Mutating a minibinder against an RNA polymerase sigma-70 factor

The starting design was a helical minibinder of 91 residues, modelled against an RNA polymerase sigma-70 factor from Prolixibacteraceae. Every structure and outcome described here was computed, and none was measured.

Target sequence: MDEDREKYNLKESQSVLLEHIFRQMYAPLFFYALKFVESEEVAKDLVQDAFLNILKQKEKKIDNLKAFLYRSVRNNCLNYLEHLRVEREFKAAEIERSAREIQFYDTHQTLVEKEWHQDLKKAVDELPDKYRIPFKMSRFEELKNKEIAEKLQLPVRTVETQIYRAMVILREKFKNKVLTLFLGFFSKK

Starting binder sequence: MSESRKRRIALFQIKIYFMLRPIPQSTSISELYEIFRETLDRAGMNVSEETFRRTADRVLRERGYSEDERREITDFLGEAYAVFREIIRRL

The two are predicted to dock like this:
């Protein structure tokens, strides 16, 4: 029996076989990945991830390893592109929200008004997300409660409660500063 | 302090009042503030709340609000005018 064949076929063979397949398949898979993604560094990472997926599989279950690798690389590339698209959509929405917020806060102000503006912005930013998001949609984006409910997929009554809770929290943070503005008005309501 | 400066400071605090209170759903916070400012321009800052409310109702009618909407918004703005008057008095 051939010693070289037996060595490759018996006990140490998984590591040696995977290294051999990597050397043969890496370049074809890399250029295949470049058909989906433009970054060479991303393409390298996604191909390497496909090989790592093999290490998580038992060798016996992979009948066509070449086809498995191409499928894995394709799936990794498509998942990467989807995450990139989602990130761009979130960034665009955040930029628009920030611009509306800046327009509200960035007005001509006295020194006293500037201090109030800064304190209000800080207090709003410190709200729990559950209350902050619908509050900002209502006050900075000027959406009506029904519109907010549609966008957040919540009952209108829930949106009303969330905005009310935001207002309660904010009024508590400003009760001493707001007292000159709202003497007794909020304490009764 | 000048009356013009007092008006500006009080109007800023009314913006905060609008943010921290439930507002009529028939309108927006920006439109409420514009209507409040226009009503002040027409009625003046030293009128009774009743006179302010009647002036606000005229402004709202000119903007096409229904009778039910005008009643709701005028009630809100009347309360805001009372706060505005208190701010002015304390300045």

The binder's first helix lay across the target, with F12 and I16 against the target's W116, M19 against its R139 and F140, and L20 against its L170, R171 and F186. The following loop and the start of helix 2 reached the target's M167, K144, N145 and E142. In helix 4, the binder's V83 and I87 met the target's L181, F182 and F185. All mutations below were made in the binder.

1. Adding L20Q and E79L was predicted to make binding far weaker. L20 had packed against the target's L170, R171 and F186, while E79 had no stable contact. The mutant could not be placed on the target with confidence. A polar amide in a largely hydrophobic site was the likelier cause, although the mutations were not tested separately. The starting design was retained.

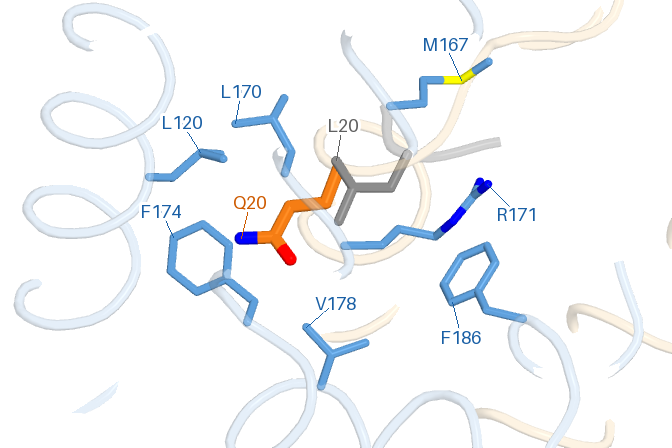
L20Q laid onto the earlier pose, with the old side chain gray, the new one orange, and target residues including L170, R171 and F186 blue. In every panel, a dashed line is a polar contact in that particular model; the discussion ignores those that don't recur across predictions.

2. Compared with the starting design, the mutant carrying I16V and E86D was computed to be far worse, and both mutations were dropped. I16 had rested on the target's W116, whereas E86 had no lasting partner. No reliable pose emerged. Valine is one carbon smaller than isoleucine and may have packed less fully against the tryptophan, but a role for E86D could not be excluded.

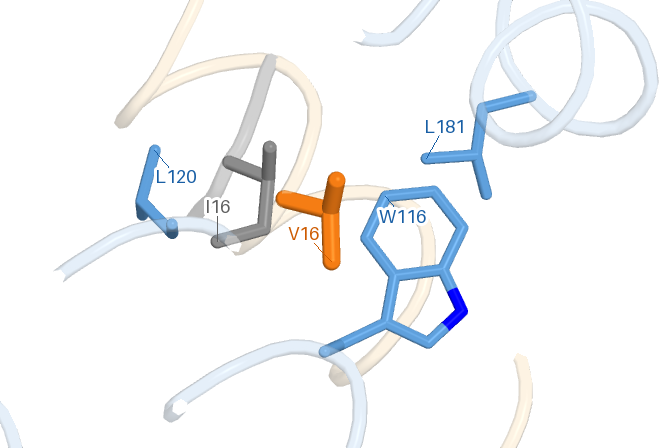
I16V laid onto the earlier pose, beside the target's W116, L120 and L181.

3. M19L with T27L amounted to a predicted setback. L19 kept the backbone hydrogen bond and packing with the target's R139, but exchanged contact with the target's F140 for F104. Position 27 lost its glancing contact with the target's K144. Elsewhere, the binder's K15 gained the target's F104, and its Q25 let go of the target's N145. Branched leucine may have fitted less well than flexible methionine, though either mutation could have disturbed the loop. Neither was kept.

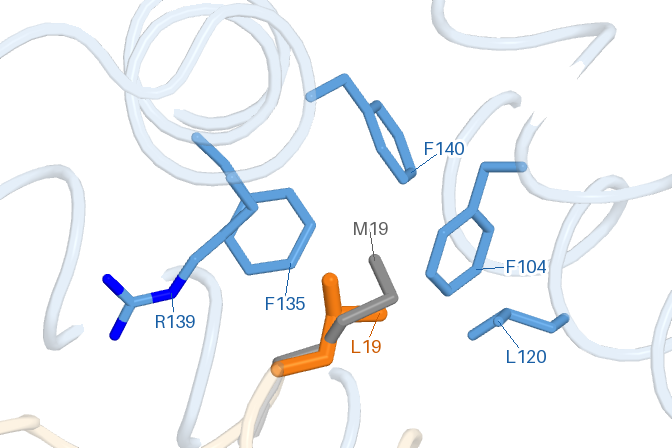
M19L among the target's F104, F135, R139 and F140.

4. The predicted effect of S30P was much weaker binding, so serine stayed. Near the start of helix 2, S30 had hydrogen-bonded to the target's E142 through both its backbone and its side chain. Proline has neither an amide hydrogen nor a hydroxyl to offer a carboxylate, which probably explained why the mutant had no dependable pose.

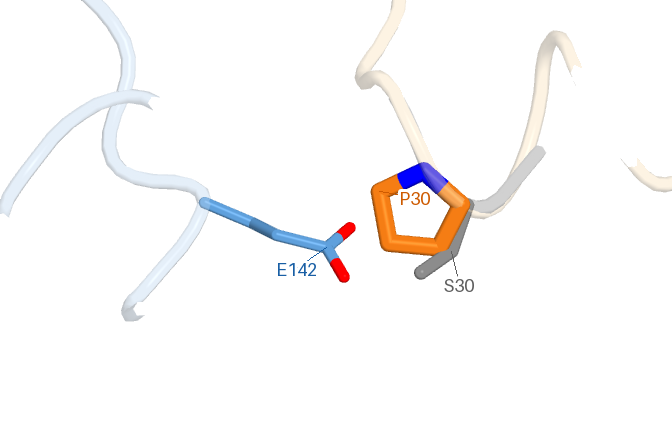
S30P laid onto the earlier pose, next to the target's E142.

5. The binder with E72D was expected to bind about as avidly as the starting design. This helix 4 position made no consistent contact with either side chain, and the mutation preserved the negative charge. Packing of the binder's Y17 and I87 on the target's F182 and L181, respectively, disappeared without evident cost. The mutation was not adopted.

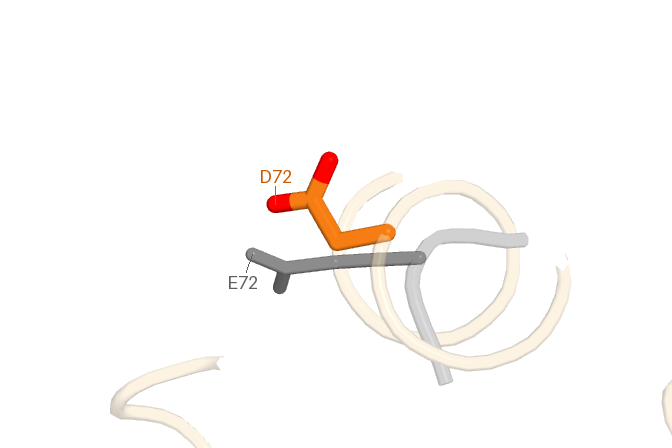
E72D, with no target residue near enough to be drawn.

6. R90Y yielded a far looser binder in the prediction and was discarded. R90, near the end of helix 4, had only grazed the target's T180, yet the tyrosine mutant could not be positioned reliably. So slight a contact did not explain so large a loss.

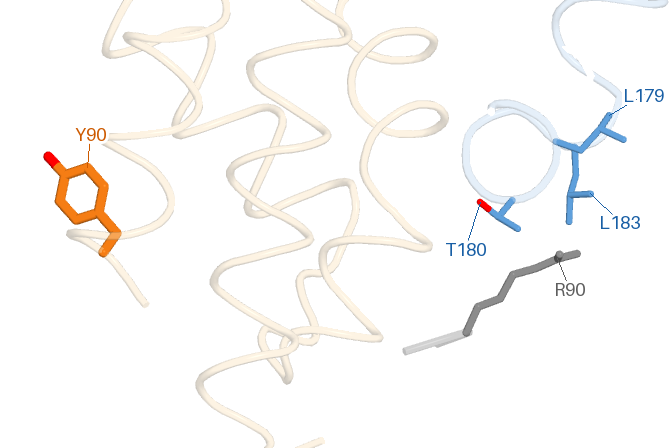
R90Y laid onto the earlier pose, near the target's L179, T180 and L183.

7. Adding T27V and V83I was predicted to make binding tighter, and this mutant became the best design so far. Neither new side chain held a stable contact, although T27 had brushed the target's K144 and V83 had packed on its F182 and F185. The binder's I87 also left the target's L181, while its R8 gained packing on the target's Q109. A small shift toward helix 1 was possible, but the contacts neither explained the gain nor assigned it to one mutation.

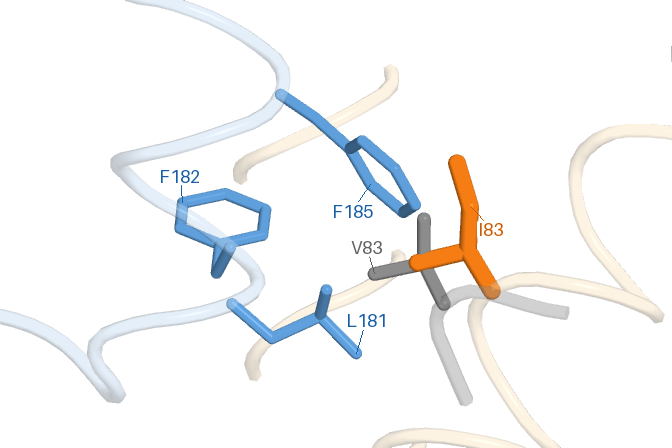
V83I near the target's L181, F182 and F185.

8. Against the best design so far, M19I was computed to be worse and was rejected. M19 had been packing among the target's F104, F135, R139 and F140. Isoleucine preserved the backbone hydrogen bond to R139 but packed only on the target's L120. Together with the earlier leucine mutant, this suggested that the site suited methionine's long, unbranched chain, and that hydrophobicity alone was insufficient.

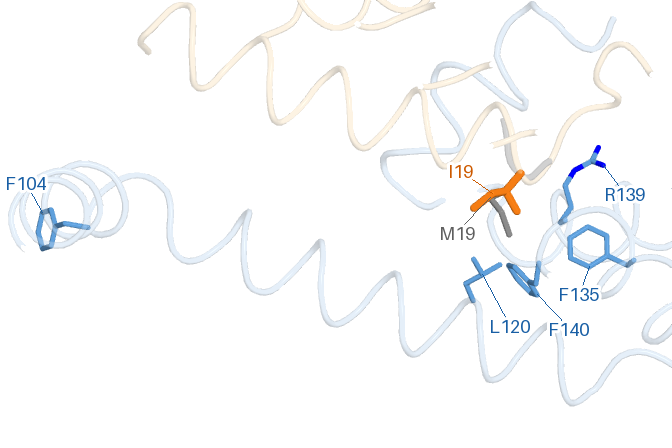
M19I among the target's F104, L120, F135, R139 and F140.

9. Q13V was a neutral change in the model and was not carried forward. Q13, in helix 1, had packed on the target's L179, and the shorter valine found no steady partner. The binder's I87 gained the target's F182, while its R21 came close to the like charge of the target's R171. Either these changes offset one another or each mattered little.

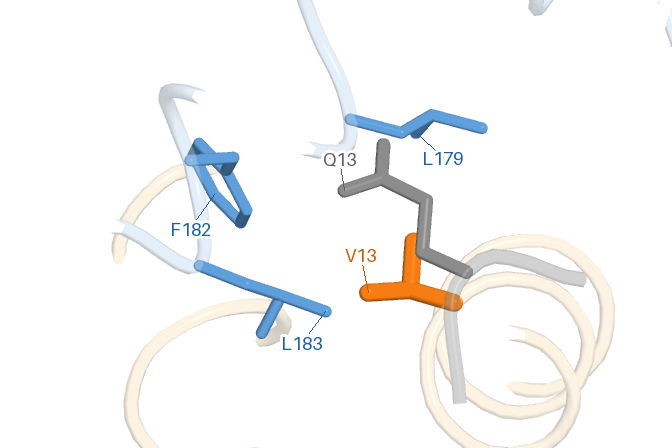
Q13V near the target's L179, F182 and L183.

10. The computed effect of P22H with S30P was a large weakening of binding, and the pair was set aside. P22 had packed on the target's M167, and S30 had hydrogen-bonded to its E142. No trustworthy pose was obtained. Because S30P alone had done the same in the starting design, this mutant revealed little about histidine at position 22.

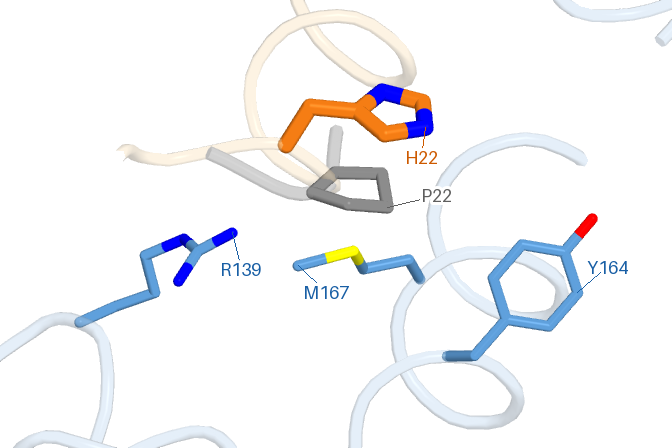
P22H laid onto the earlier pose, near the target's R139, Y164 and M167.

11. The binder with P22W was expected to bind far less avidly than the best design so far, and proline was retained. Its compact ring had sat against the target's M167, whereas the tryptophan mutant had no well-defined placement. The large indole may have crowded this site, or the loop may have needed proline's restricted backbone to hold its shape.

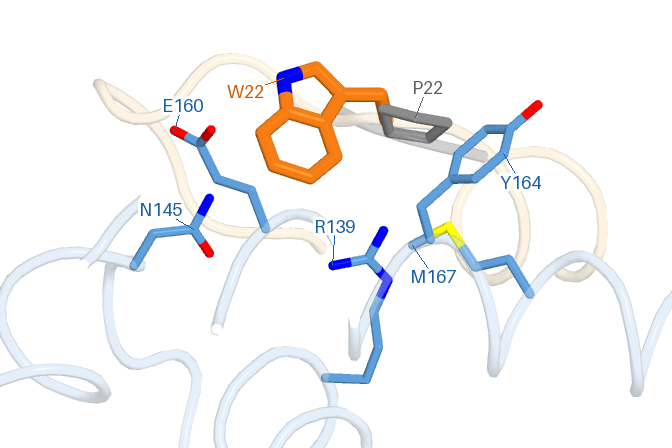
P22W laid onto the earlier pose, near the target's R139, E160, Y164 and M167.

12. F12N yielded a looser predicted binder and was not kept. The phenyl ring in helix 1 had packed on the target's E113, W116 and H117, but asparagine reached only E113. The small polar side chain apparently could not replace a broad nonpolar face against the target's rings.

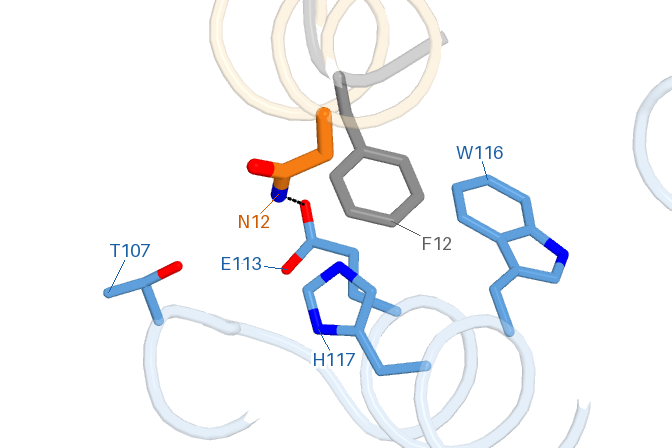
F12N beside the target's E113, W116 and H117.

13. Adding R5L was predicted to tighten binding, and the mutant became the best design so far. R5 had made no stable contact, whereas L5 packed on the target's Y105. One helical turn along, the binder's I9 gained packing on the target's Q109. Leucine suits the face of an aromatic ring, and it probably helped by extending the interface toward the beginning of helix 1.

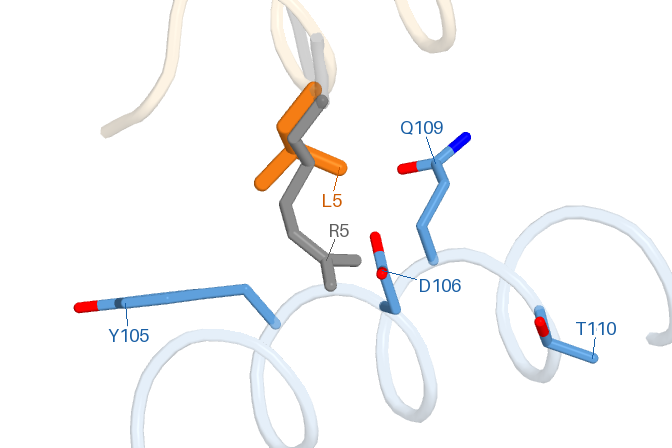
R5L near the target's Y105, D106, Q109 and T110.

14. The mutant combining R21W, S28T and I87V was computed to be better than the best design so far and replaced it. W21 kept the backbone hydrogen bond to the target's R139 and added packing on its R171. T28 kept the hydrogen bond to the target's E142 and packed on both E142 and K144. Position 87 had no steady contact before or after. Nearby, the binder's Q25 traded a hydrogen bond with the backbone of the target's N145 for one with its E160. The binder's S26 gained a backbone hydrogen bond to the target's K144, and its I29 packed on the target's R139. An indole is a plausibly better neighbour for arginine than another positive charge, and threonine adds a methyl group while retaining a hydroxyl, but no mutation could be credited individually.

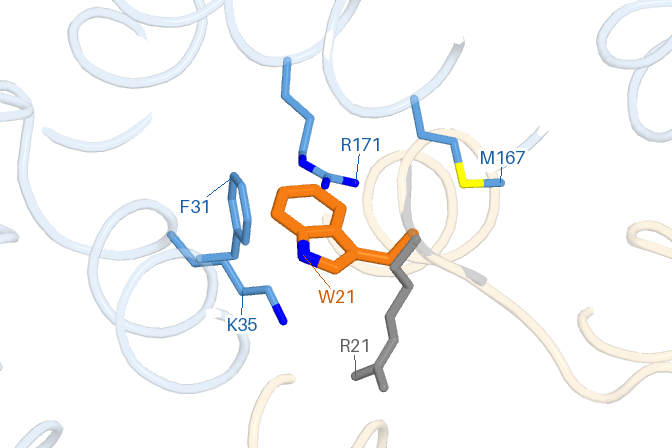
R21W near the target's M167 and R171, with the old binder laid onto the new pose.

15. F18M came out as a neutral change in the prediction and was not adopted. Both residues hydrogen-bonded to the target's R139 through the backbone, which probably made the side chain less important. The binder's Q13 lost its packing on the target's F182 with little apparent consequence.

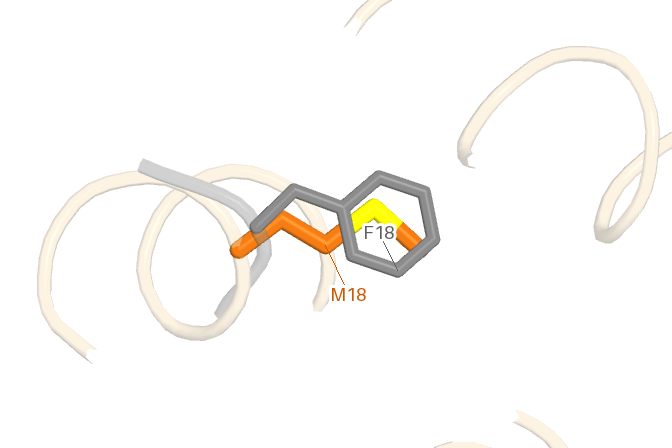
F18M, with no target residue close enough to be shown.

16. S26A was predicted to leave binding neither stronger nor weaker, so serine remained. The loop's hydrogen bond to the target's K144 came from the backbone and survived removal of the hydroxyl. The binder's Q13 gained a hydrogen bond to the backbone of the target's L179, and its I16 and Y17 met the target's L183, without a clear benefit.

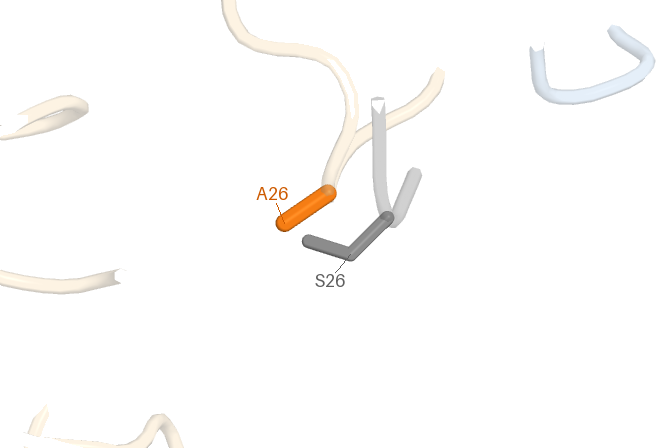
S26A, with no target residue within drawing range.

17. The binder with E79D was expected to bind about as avidly as the best design so far, which was retained. Neither acidic residue at this helix 4 position engaged the target consistently. The binder's F12 gained packing on the target's H117, but the conservative mutation made little overall difference.

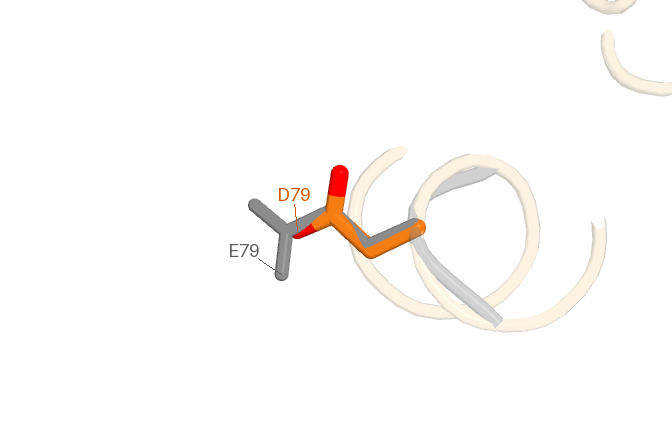
E79D, with the old binder laid onto the new pose and no target residue near enough to be drawn.

The best design overall was mutant 14, which carried R5L, R21W, T27V, S28T, V83I and I87V. It was predicted to bind far better than the starting design, through a confidently modelled interface.

Final binder sequence: MSESLKRRIALFQIKIYFMLWPIPQSVTISELYEIFRETLDRAGMNVSEETFRRTADRVLRERGYSEDERREITDFLGEAYAIFREVIRRL

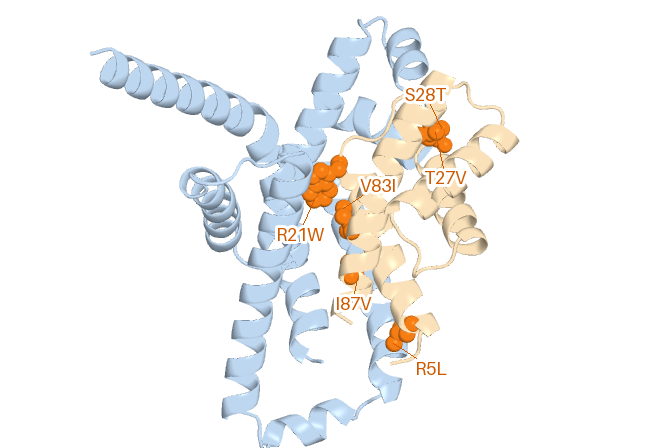
The final complex, with the target pale blue, the binder pale orange and the side chains that differ from the start shown as orange spheres.

For this target, the predictions favored a binder with a largely nonpolar face along helix 1. That meant leucine at position 5 against the target's Y105, an aromatic ring at 12 and isoleucine at 16 against its W116, unbranched methionine at 19 among its L120, F135, R139 and F140, and leucine at 20 against its L170 and R171. The evidence for positions 16 and 20 came from double mutants. At the edge of this face, the binder's R8 formed salt bridges with the target's D106 and E113, although it was never mutated.

Beyond the helix, the favored design placed tryptophan at 21 against the target's R171, compact proline at 22 against its Y164 and M167, and hydroxyl side chains at 28 and 30 against its E142. Positions 18 and 26 bonded through the backbone and tolerated the substitutions tried, as did position 13 and the acidic positions 72 and 79. The predictions argued against small or polar replacements on the nonpolar face, branching at 19, bulk at 22 and proline at 30. They also disfavored tyrosine at 90, even though helix 4 made no steady contact in the final complex.